A methionine on a helix of cytochrome c-555 from Chlorobiales stands out at this binding site, with CDR1, CDR3 and the framework of the starting nanobody (VHH) all gathered around it. The structures and binding effects described here are model predictions, and none is an experimental result.

Target sequence: YDAAAGKATYDASCAMCHKTGMMGAPKVGDKAAWAPHIAKGMNVMVANSIKGYKGTKGMMPAKGGNPKLTDAQVGNAVAYMVGQSK

Starting nanobody: QVQLVESGGGLVQAGGSLRLSCAASGYTFGIIIYGWFRQAPGKEREGVAAMFLLIGLTLYADSVKGRFTISRDKGKNTVYLQMDSLKPEDTATYYCAALNPLSPDDDKLQWGQGTQVTVSS

Here is the predicted structure of the unmutated complex.
């Protein structure tokens, strides 16, 4: 994954939820919020982001609600957010 | 650039209703998500409702689910938050937000100025 390329995707598609912590989304930079997700591994986090995920704290829609994103763009955005949050 | 202006806040008794409006102006065609947030004194800002325009999905925080409804008037570029069965804990400044990937700014997340909602017991 390319975390540097992922920043553009994060800013354009993911930031409403992951910058603000909206509806239980783990905030970028919040190590405690990200730790359970990071423990699942990169492949699991990326797959859940692509297909959508219902957690106990809320729901992440598939590809953050932007179906125009490629799987690579989603993976790169996850890598960016993880790199800022560990 | 998008400008967001909230209105419709005020003082209301517990159990009452309010309808907030968020008027979007400027380059609104690029917006893919609208959100409503609130911030009470001494608390962090929290999201209460989101509308994902590209997939037609609405989501709500558990604390407001069943009481708040986000909706949109596409013809007027206006997003609403209908707030029913209001409780004193709903007292906060309410902010409209929009995510616009086509914004020329580096920060694609745009905020309104806020409108005060006060729910008295």

Numbering runs sequentially along each chain, with no antibody scheme. That methionine is target Met16, and the binder meets it with Ile33, Phe37, Leu99 and Leu109. CDR2 covers the target loops carrying Met22, Met59 and Pro61 through Pro67, while binder Asp107 forms a salt bridge with target Lys19. Each design is compared with the parent sequence, meaning the best one so far.

Pro101Ala, in CDR3, comes out ahead in the prediction and is carried forward. Both side chains rest against target Ala12, but with alanine, binder Ile32 also reaches target Ser13. Proline restricts the backbone, so removing it may let the loop settle better against the helix.

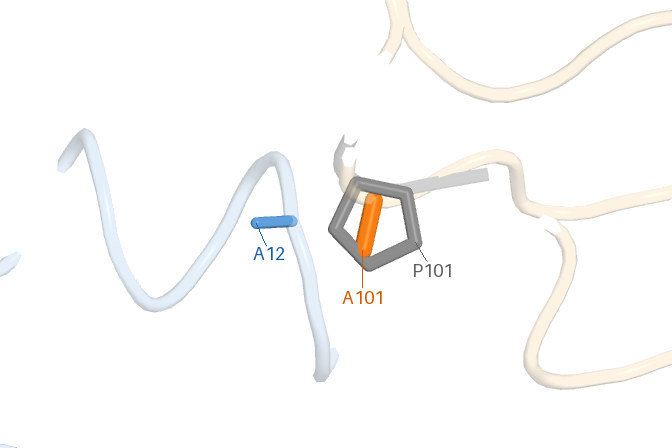
Pro101Ala beside target Ala12, with the old side chain in gray, the new one in orange and the target in blue. In every panel, a dashed line is a polar contact in that particular model; the text counts only contacts that most of the models share.

Ile33Phe/Leu99Trp, in CDR1 and CDR3, comes out far behind. In the parent sequence both residues touch target Met16, and Leu99 also covers Ala12 and Ser13. The variant cannot be placed reliably on the target. Two aromatic rings probably overcrowd the space around Met16, though neither can be blamed individually.

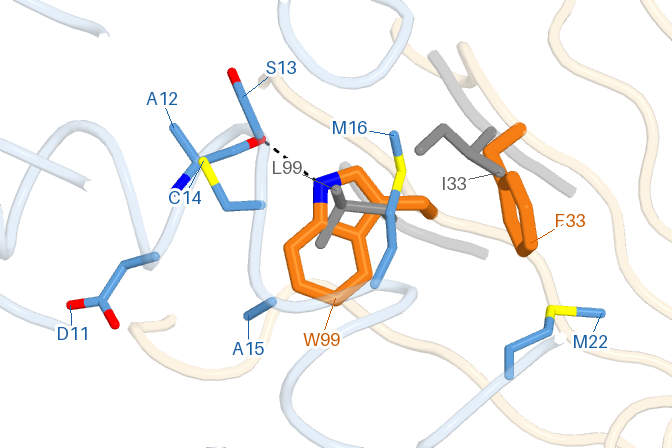
Ile33Phe/Leu99Trp with target Asp11 through Met16 and Met22.

With Ala101Phe, the design falls behind in the prediction. Phenylalanine still touches target Ala12, but binder Ile32 loses target Ser13. The ring finds no new partner, which suggests that extra bulk here only disturbs the fit.

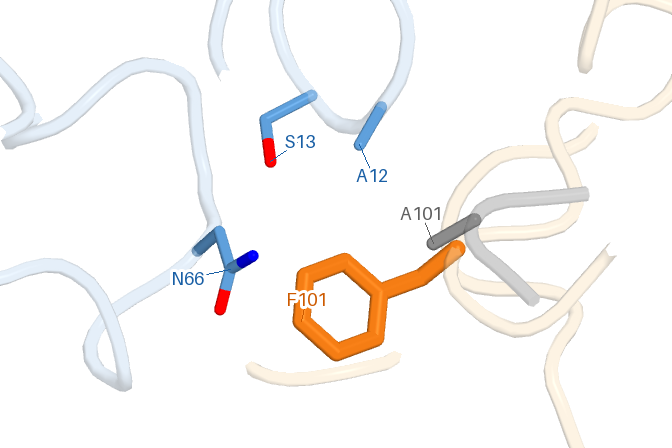
Ala101Phe with target Ala12, Ser13 and Asn66.

Leu59Met, in CDR2, comes out about level, so leucine stays. Binder Leu59 only grazes target Met23, Met59 and Pro61, whereas the longer, flexible methionine lies properly against Met23 and Met59. That closer nonpolar contact brings no clear predicted benefit.

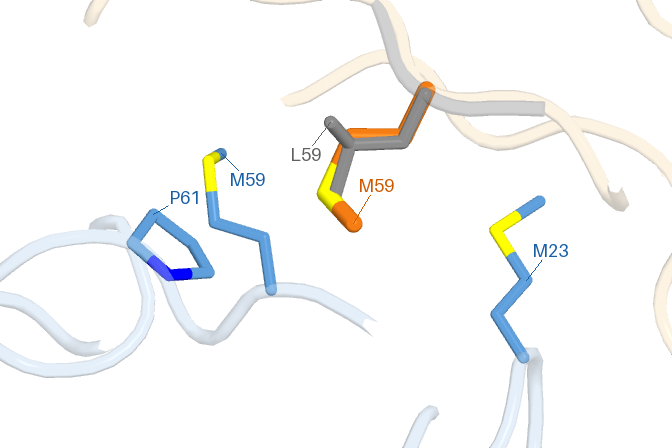
Binder Leu59Met with target Met23, Met59 and Pro61.

Ala50Ile, also in CDR2, puts the design ahead in the prediction and joins the parent sequence. Alanine reaches only target Met22, while isoleucine spans Met22 and Met23. The likely explanation is that the larger hydrophobic side chain fills spare room beside these methionines.

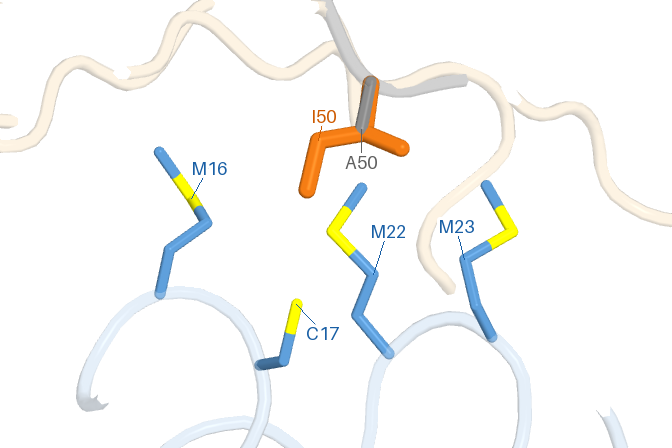
Ala50Ile with target Met16, Cys17, Met22 and Met23.

Leu99Ile comes out behind. Isoleucine keeps target Ala12 and Met16 but gives up Ser13, and nearby binder Ala101 loses Ala12. The two side chains are the same size, so shape is the probable cause: isoleucine branches right next to the backbone and may seat CDR3 differently on the helix.

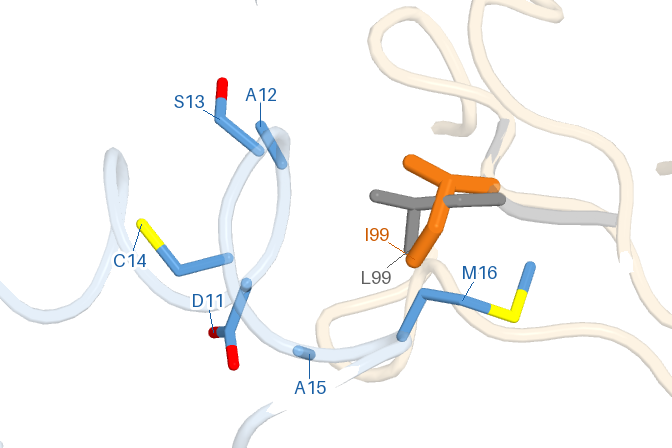
Leu99Ile with the target stretch from Asp11 to Met16.

The prediction for Leu59Gln is roughly even with the parent sequence, which stays unchanged. Where leucine brushes target Met23 and Met59, glutamine rests on Met59 and hydrogen bonds to its backbone. Binder Ile55 gains target Pro61, while binder Phe52 loses target Gly65. These changes may cancel, and an amide also has to shed water to make such a bond.

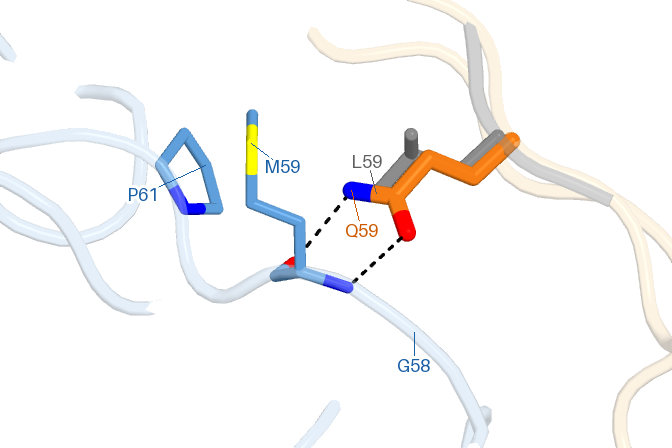
Binder Leu59Gln with target Gly58, Met59 and Pro61.

Leu54Ile/Ile55Leu swaps two CDR2 neighbors and comes out behind in the prediction. Position 54 keeps target Pro67 but loses Asn66, and position 55 still touches Gly65 and Pro67. Binder Phe52 also loses target Gly64. Composition is unchanged, so this target loop seems sensitive to where the side chains branch, although the two substitutions cannot be separated.

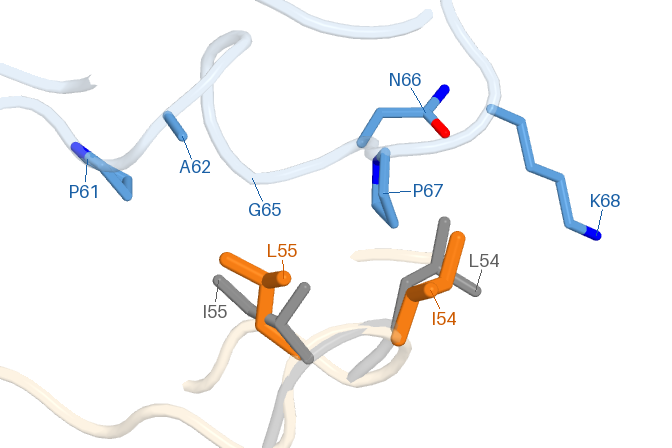
Leu54Ile/Ile55Leu with target Pro61, Gly65, Asn66 and Pro67.

Gly35Glu/Lys108Arg lands far behind the parent sequence. Binder Gly35, in CDR1, lies just within reach of target Met16 and Met22, and binder Lys108, in CDR3, leans on target Asp11 and Ala12. No dependable complex is predicted for the variant. Arginine preserves the charge, so a glutamate forced in beside the methionines is the more suspicious change, but that is only an inference.

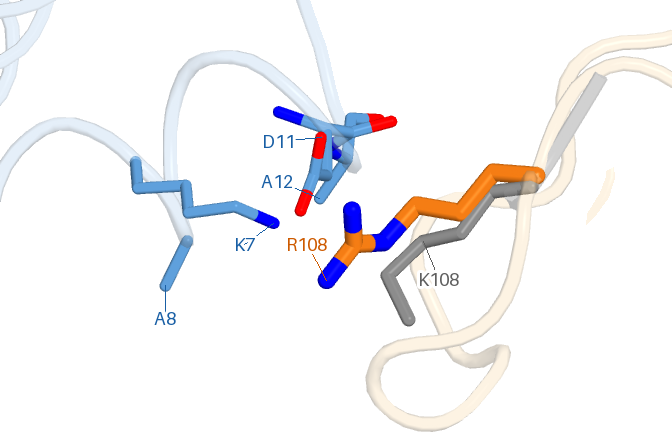
Lys108Arg, laid onto the earlier design's pose, with target Lys7, Ala8, Asp11 and Ala12.

Leu59Gln/Asn100Asp comes out ahead in the prediction, and both substitutions are kept. Gln59 again bonds to the backbone of target Met59, with the same gain at binder Ile55 and loss at Phe52. Position 100, in CDR3, has no stable target contact as either residue, yet binder Asp106 now forms a salt bridge with target Lys7. Since Leu59Gln alone is level on the same parent sequence, the advance points to Asn100Asp, at least alongside Gln59. It may act indirectly, by shifting the loop.

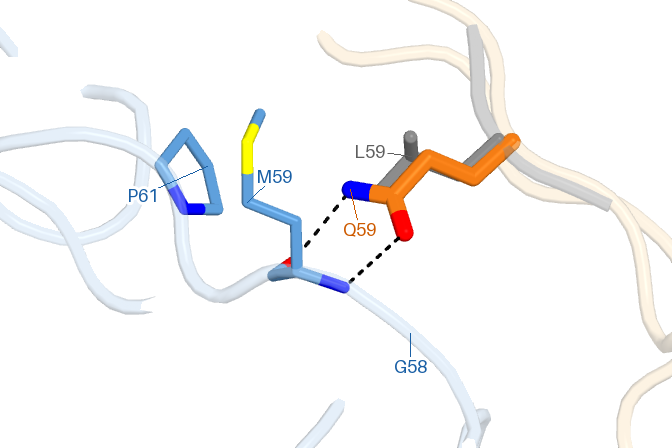
Binder Leu59Gln near target Gly58, Met59 and Pro61.

Ile33Val/Leu109Gly comes out far behind. Valine still touches target Met16, but glycine in CDR3 gives up the hold that Leu109 has on Met16 and Lys19. The salt bridge from binder Asp107 to Lys19 disappears, and binder Ala101 and Lys108 both leave target Ala12. New contacts, from binder Ile32 to target Asn66 and binder Pro104 to target Asp11 and Ala12, do not compensate. This looks like CDR3 rearranging after losing an anchor, though valine may contribute.

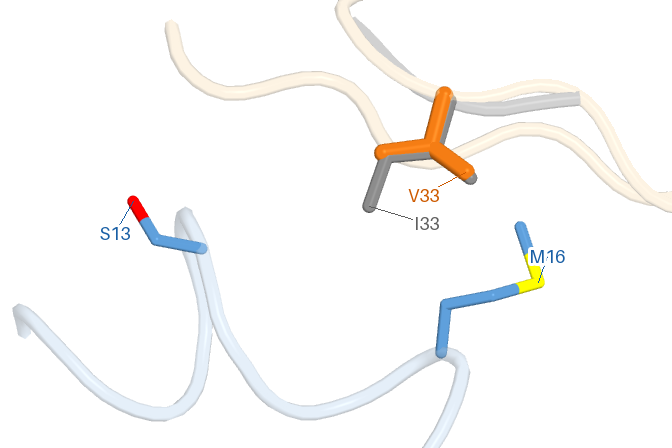
Ile33Val with target Ser13 and Met16.

For Gly35Glu/Leu54Phe, the design ends up far behind in the prediction. The parent sequence has Gly35 near target Met16 and Met22 and Leu54 on target Asn66 and Pro67, while the variant has no trustworthy placement. Both designs containing Glu35 behave this way, which strengthens the suspicion against it without clearing Phe54.

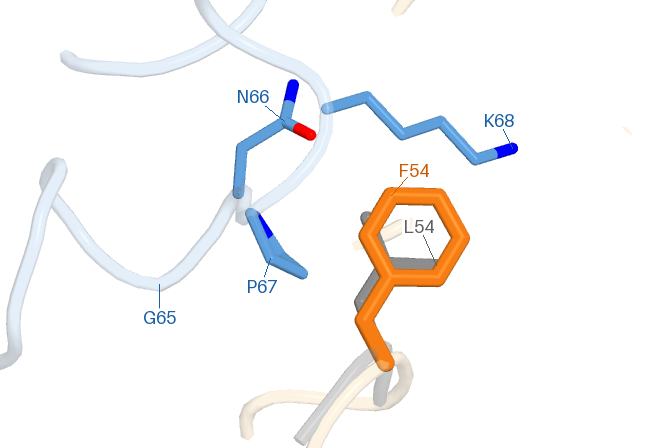
Leu54Phe, laid onto the earlier design's pose, with target Gly65 through Lys68.

Leu99Thr comes out behind the parent sequence. Leucine sits firmly on target Ala12, Ser13 and Met16, whereas the shorter, polar threonine only skims Asp11, Ala12 and Met16. Binder Ile50 picks up Met16, but binder Ala97 loses it, Ala101 loses Ala12, and the Asp106 bridge to target Lys7 breaks. Like isoleucine, threonine branches near the backbone, and it probably cannot reproduce leucine's fit.

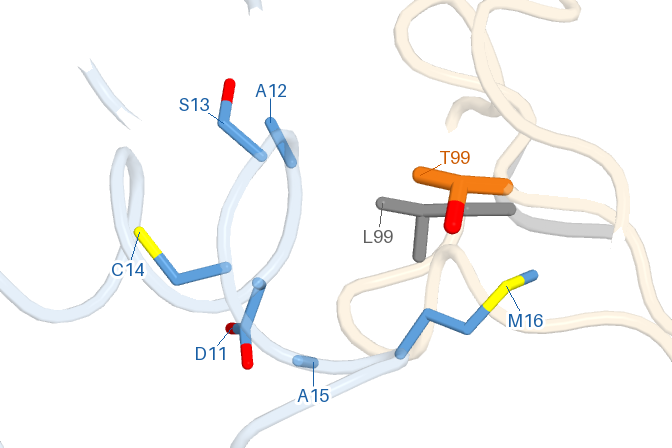
Leu99Thr with target Asp11 through Met16.

The prediction puts Leu54Pro/Leu109Ser far behind. Proline keeps target Pro67 but not Asn66, and serine loses Lys19 and hardly reaches Met16. Binder Trp111 comes off target Thr20, and the Asp106 bridge to target Lys7 is lost. Nonpolar contact is stripped from two separate patches, so either substitution or both could be responsible.

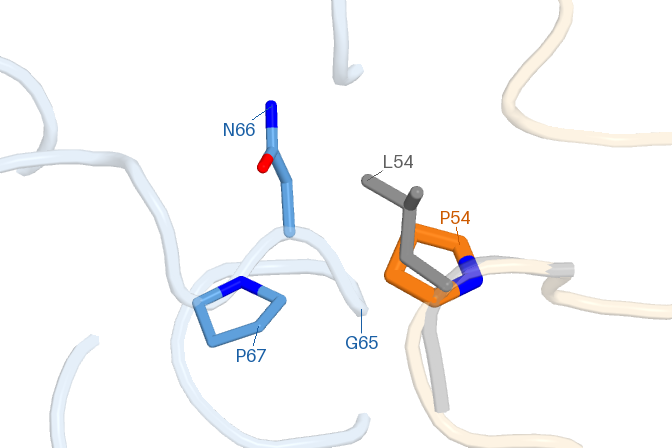
Leu54Pro with target Gly65, Asn66 and Pro67.

Leu99Ile/Leu109Val comes out far behind in the prediction. Here Ile99 retains target Ala12, Ser13 and Met16, while Val109 keeps Met16 and trades Lys19 for Ala15. Binder Ile55, Ala97 and Ala101 lose target Pro61, Met16 and Ala12, respectively. Leu99Ile alone costs less on an earlier parent sequence, so valine probably adds to the damage. Staying hydrophobic does not appear to be enough at these positions.

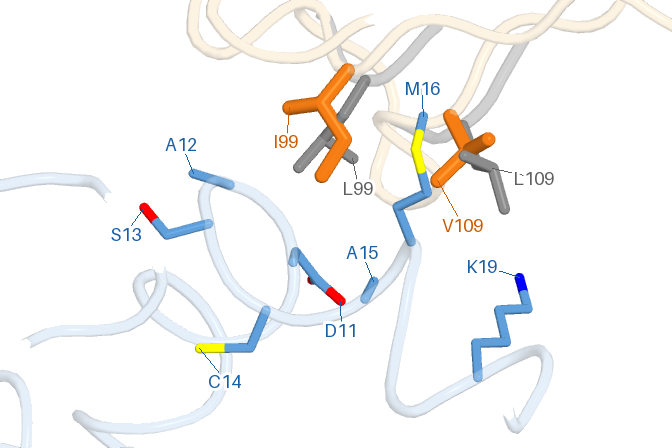
Leu99Ile/Leu109Val with target Asp11 through Met16 and Lys19.

Ala97Met, at the base of CDR3, leaves the design far behind. Both residues touch target Met16, and binder Leu109 gains target Ala15, but binder Trp111 loses target Thr20 and Asp106 loses its bridge to target Lys7. Alanine already reaches Met16, so a longer side chain plausibly pushes the surrounding interface out of position.

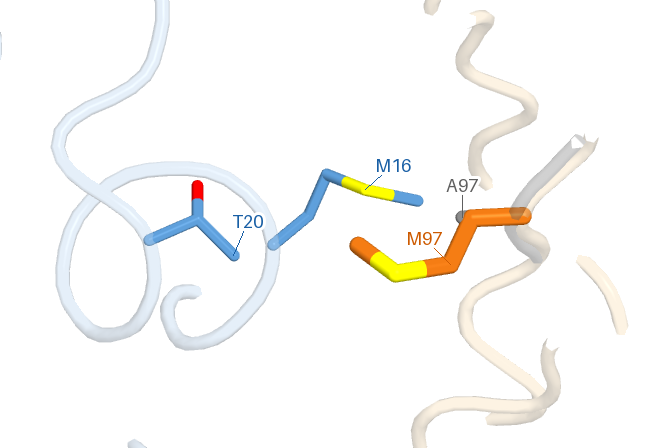
Ala97Met with target Met16 and Thr20.

Ala101Pro restores the starting residue and comes out behind in the prediction. Contact with target Ala12 persists, but binder Asp106 loses both its salt bridge to target Lys7 and its unfavorable closeness to target Asp11. Relieving that repulsion is evidently not enough. Alanine is preferred to proline in both backgrounds, consistent with a loop that needs some backbone freedom here.

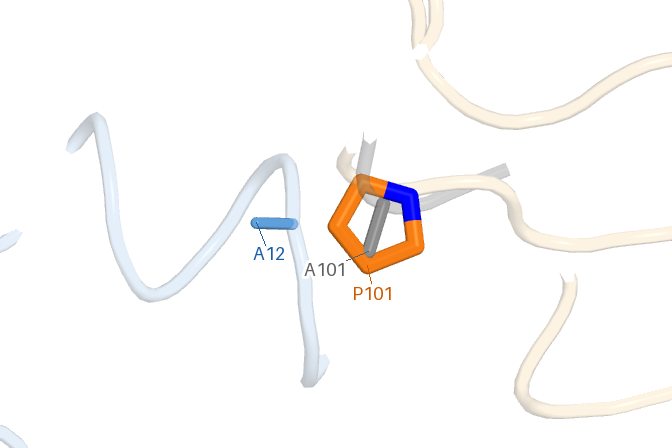
Ala101Pro beside target Ala12.

The best design overall is Ala50Ile/Leu59Gln/Asn100Asp/Pro101Ala. It comes out far ahead of the starting nanobody in the prediction, and its interface is modelled with confidence.

Final sequence: QVQLVESGGGLVQAGGSLRLSCAASGYTFGIIIYGWFRQAPGKEREGVAIMFLLIGLTQYADSVKGRFTISRDKGKNTVYLQMDSLKPEDTATYYCAALDALSPDDDKLQWGQGTQVTVSS

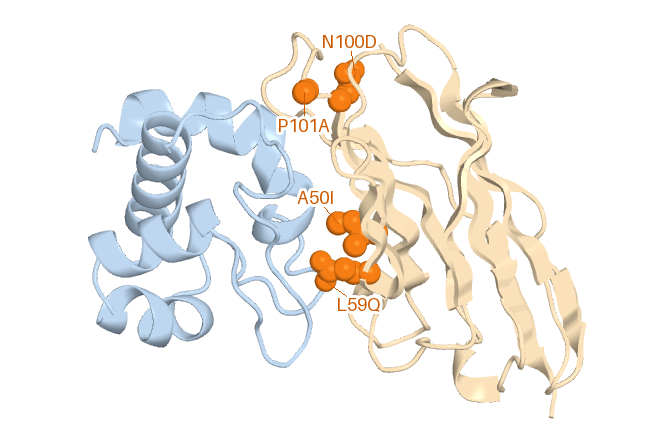
The whole final complex, with the target in pale blue, the binder in pale orange and the side chains that differ from the start as orange spheres.

For this target, the predictions favor a closely fitted nonpolar surround for Met16, built from binder Ile33, Phe37, Ala97, Leu99 and Leu109. Leucine is preferred to the alternatives tried at 99, and alanine to methionine at 97. Every design that replaces Leu109 or Gly35 falls far behind, though always with a second substitution present. Extra bulk pays at binder position 50, where isoleucine covers target Met22 and Met23. Over the target loop from Pro61 to Pro67, the favored design keeps Phe52, Leu54, Ile55 and Leu57, while binder position 59 accepts leucine, methionine or glutamine about equally.

In CDR3, the predictions favor a small alanine at 101 and, alongside Gln59, aspartate at 100, with binder Asp106 and Asp107 paired to target Lys7 and Lys19. They argue against crowding Met16 with large or charged side chains, shortening or rebranching the interface leucines at 54, 99 and 109, and placing proline or phenylalanine at 101.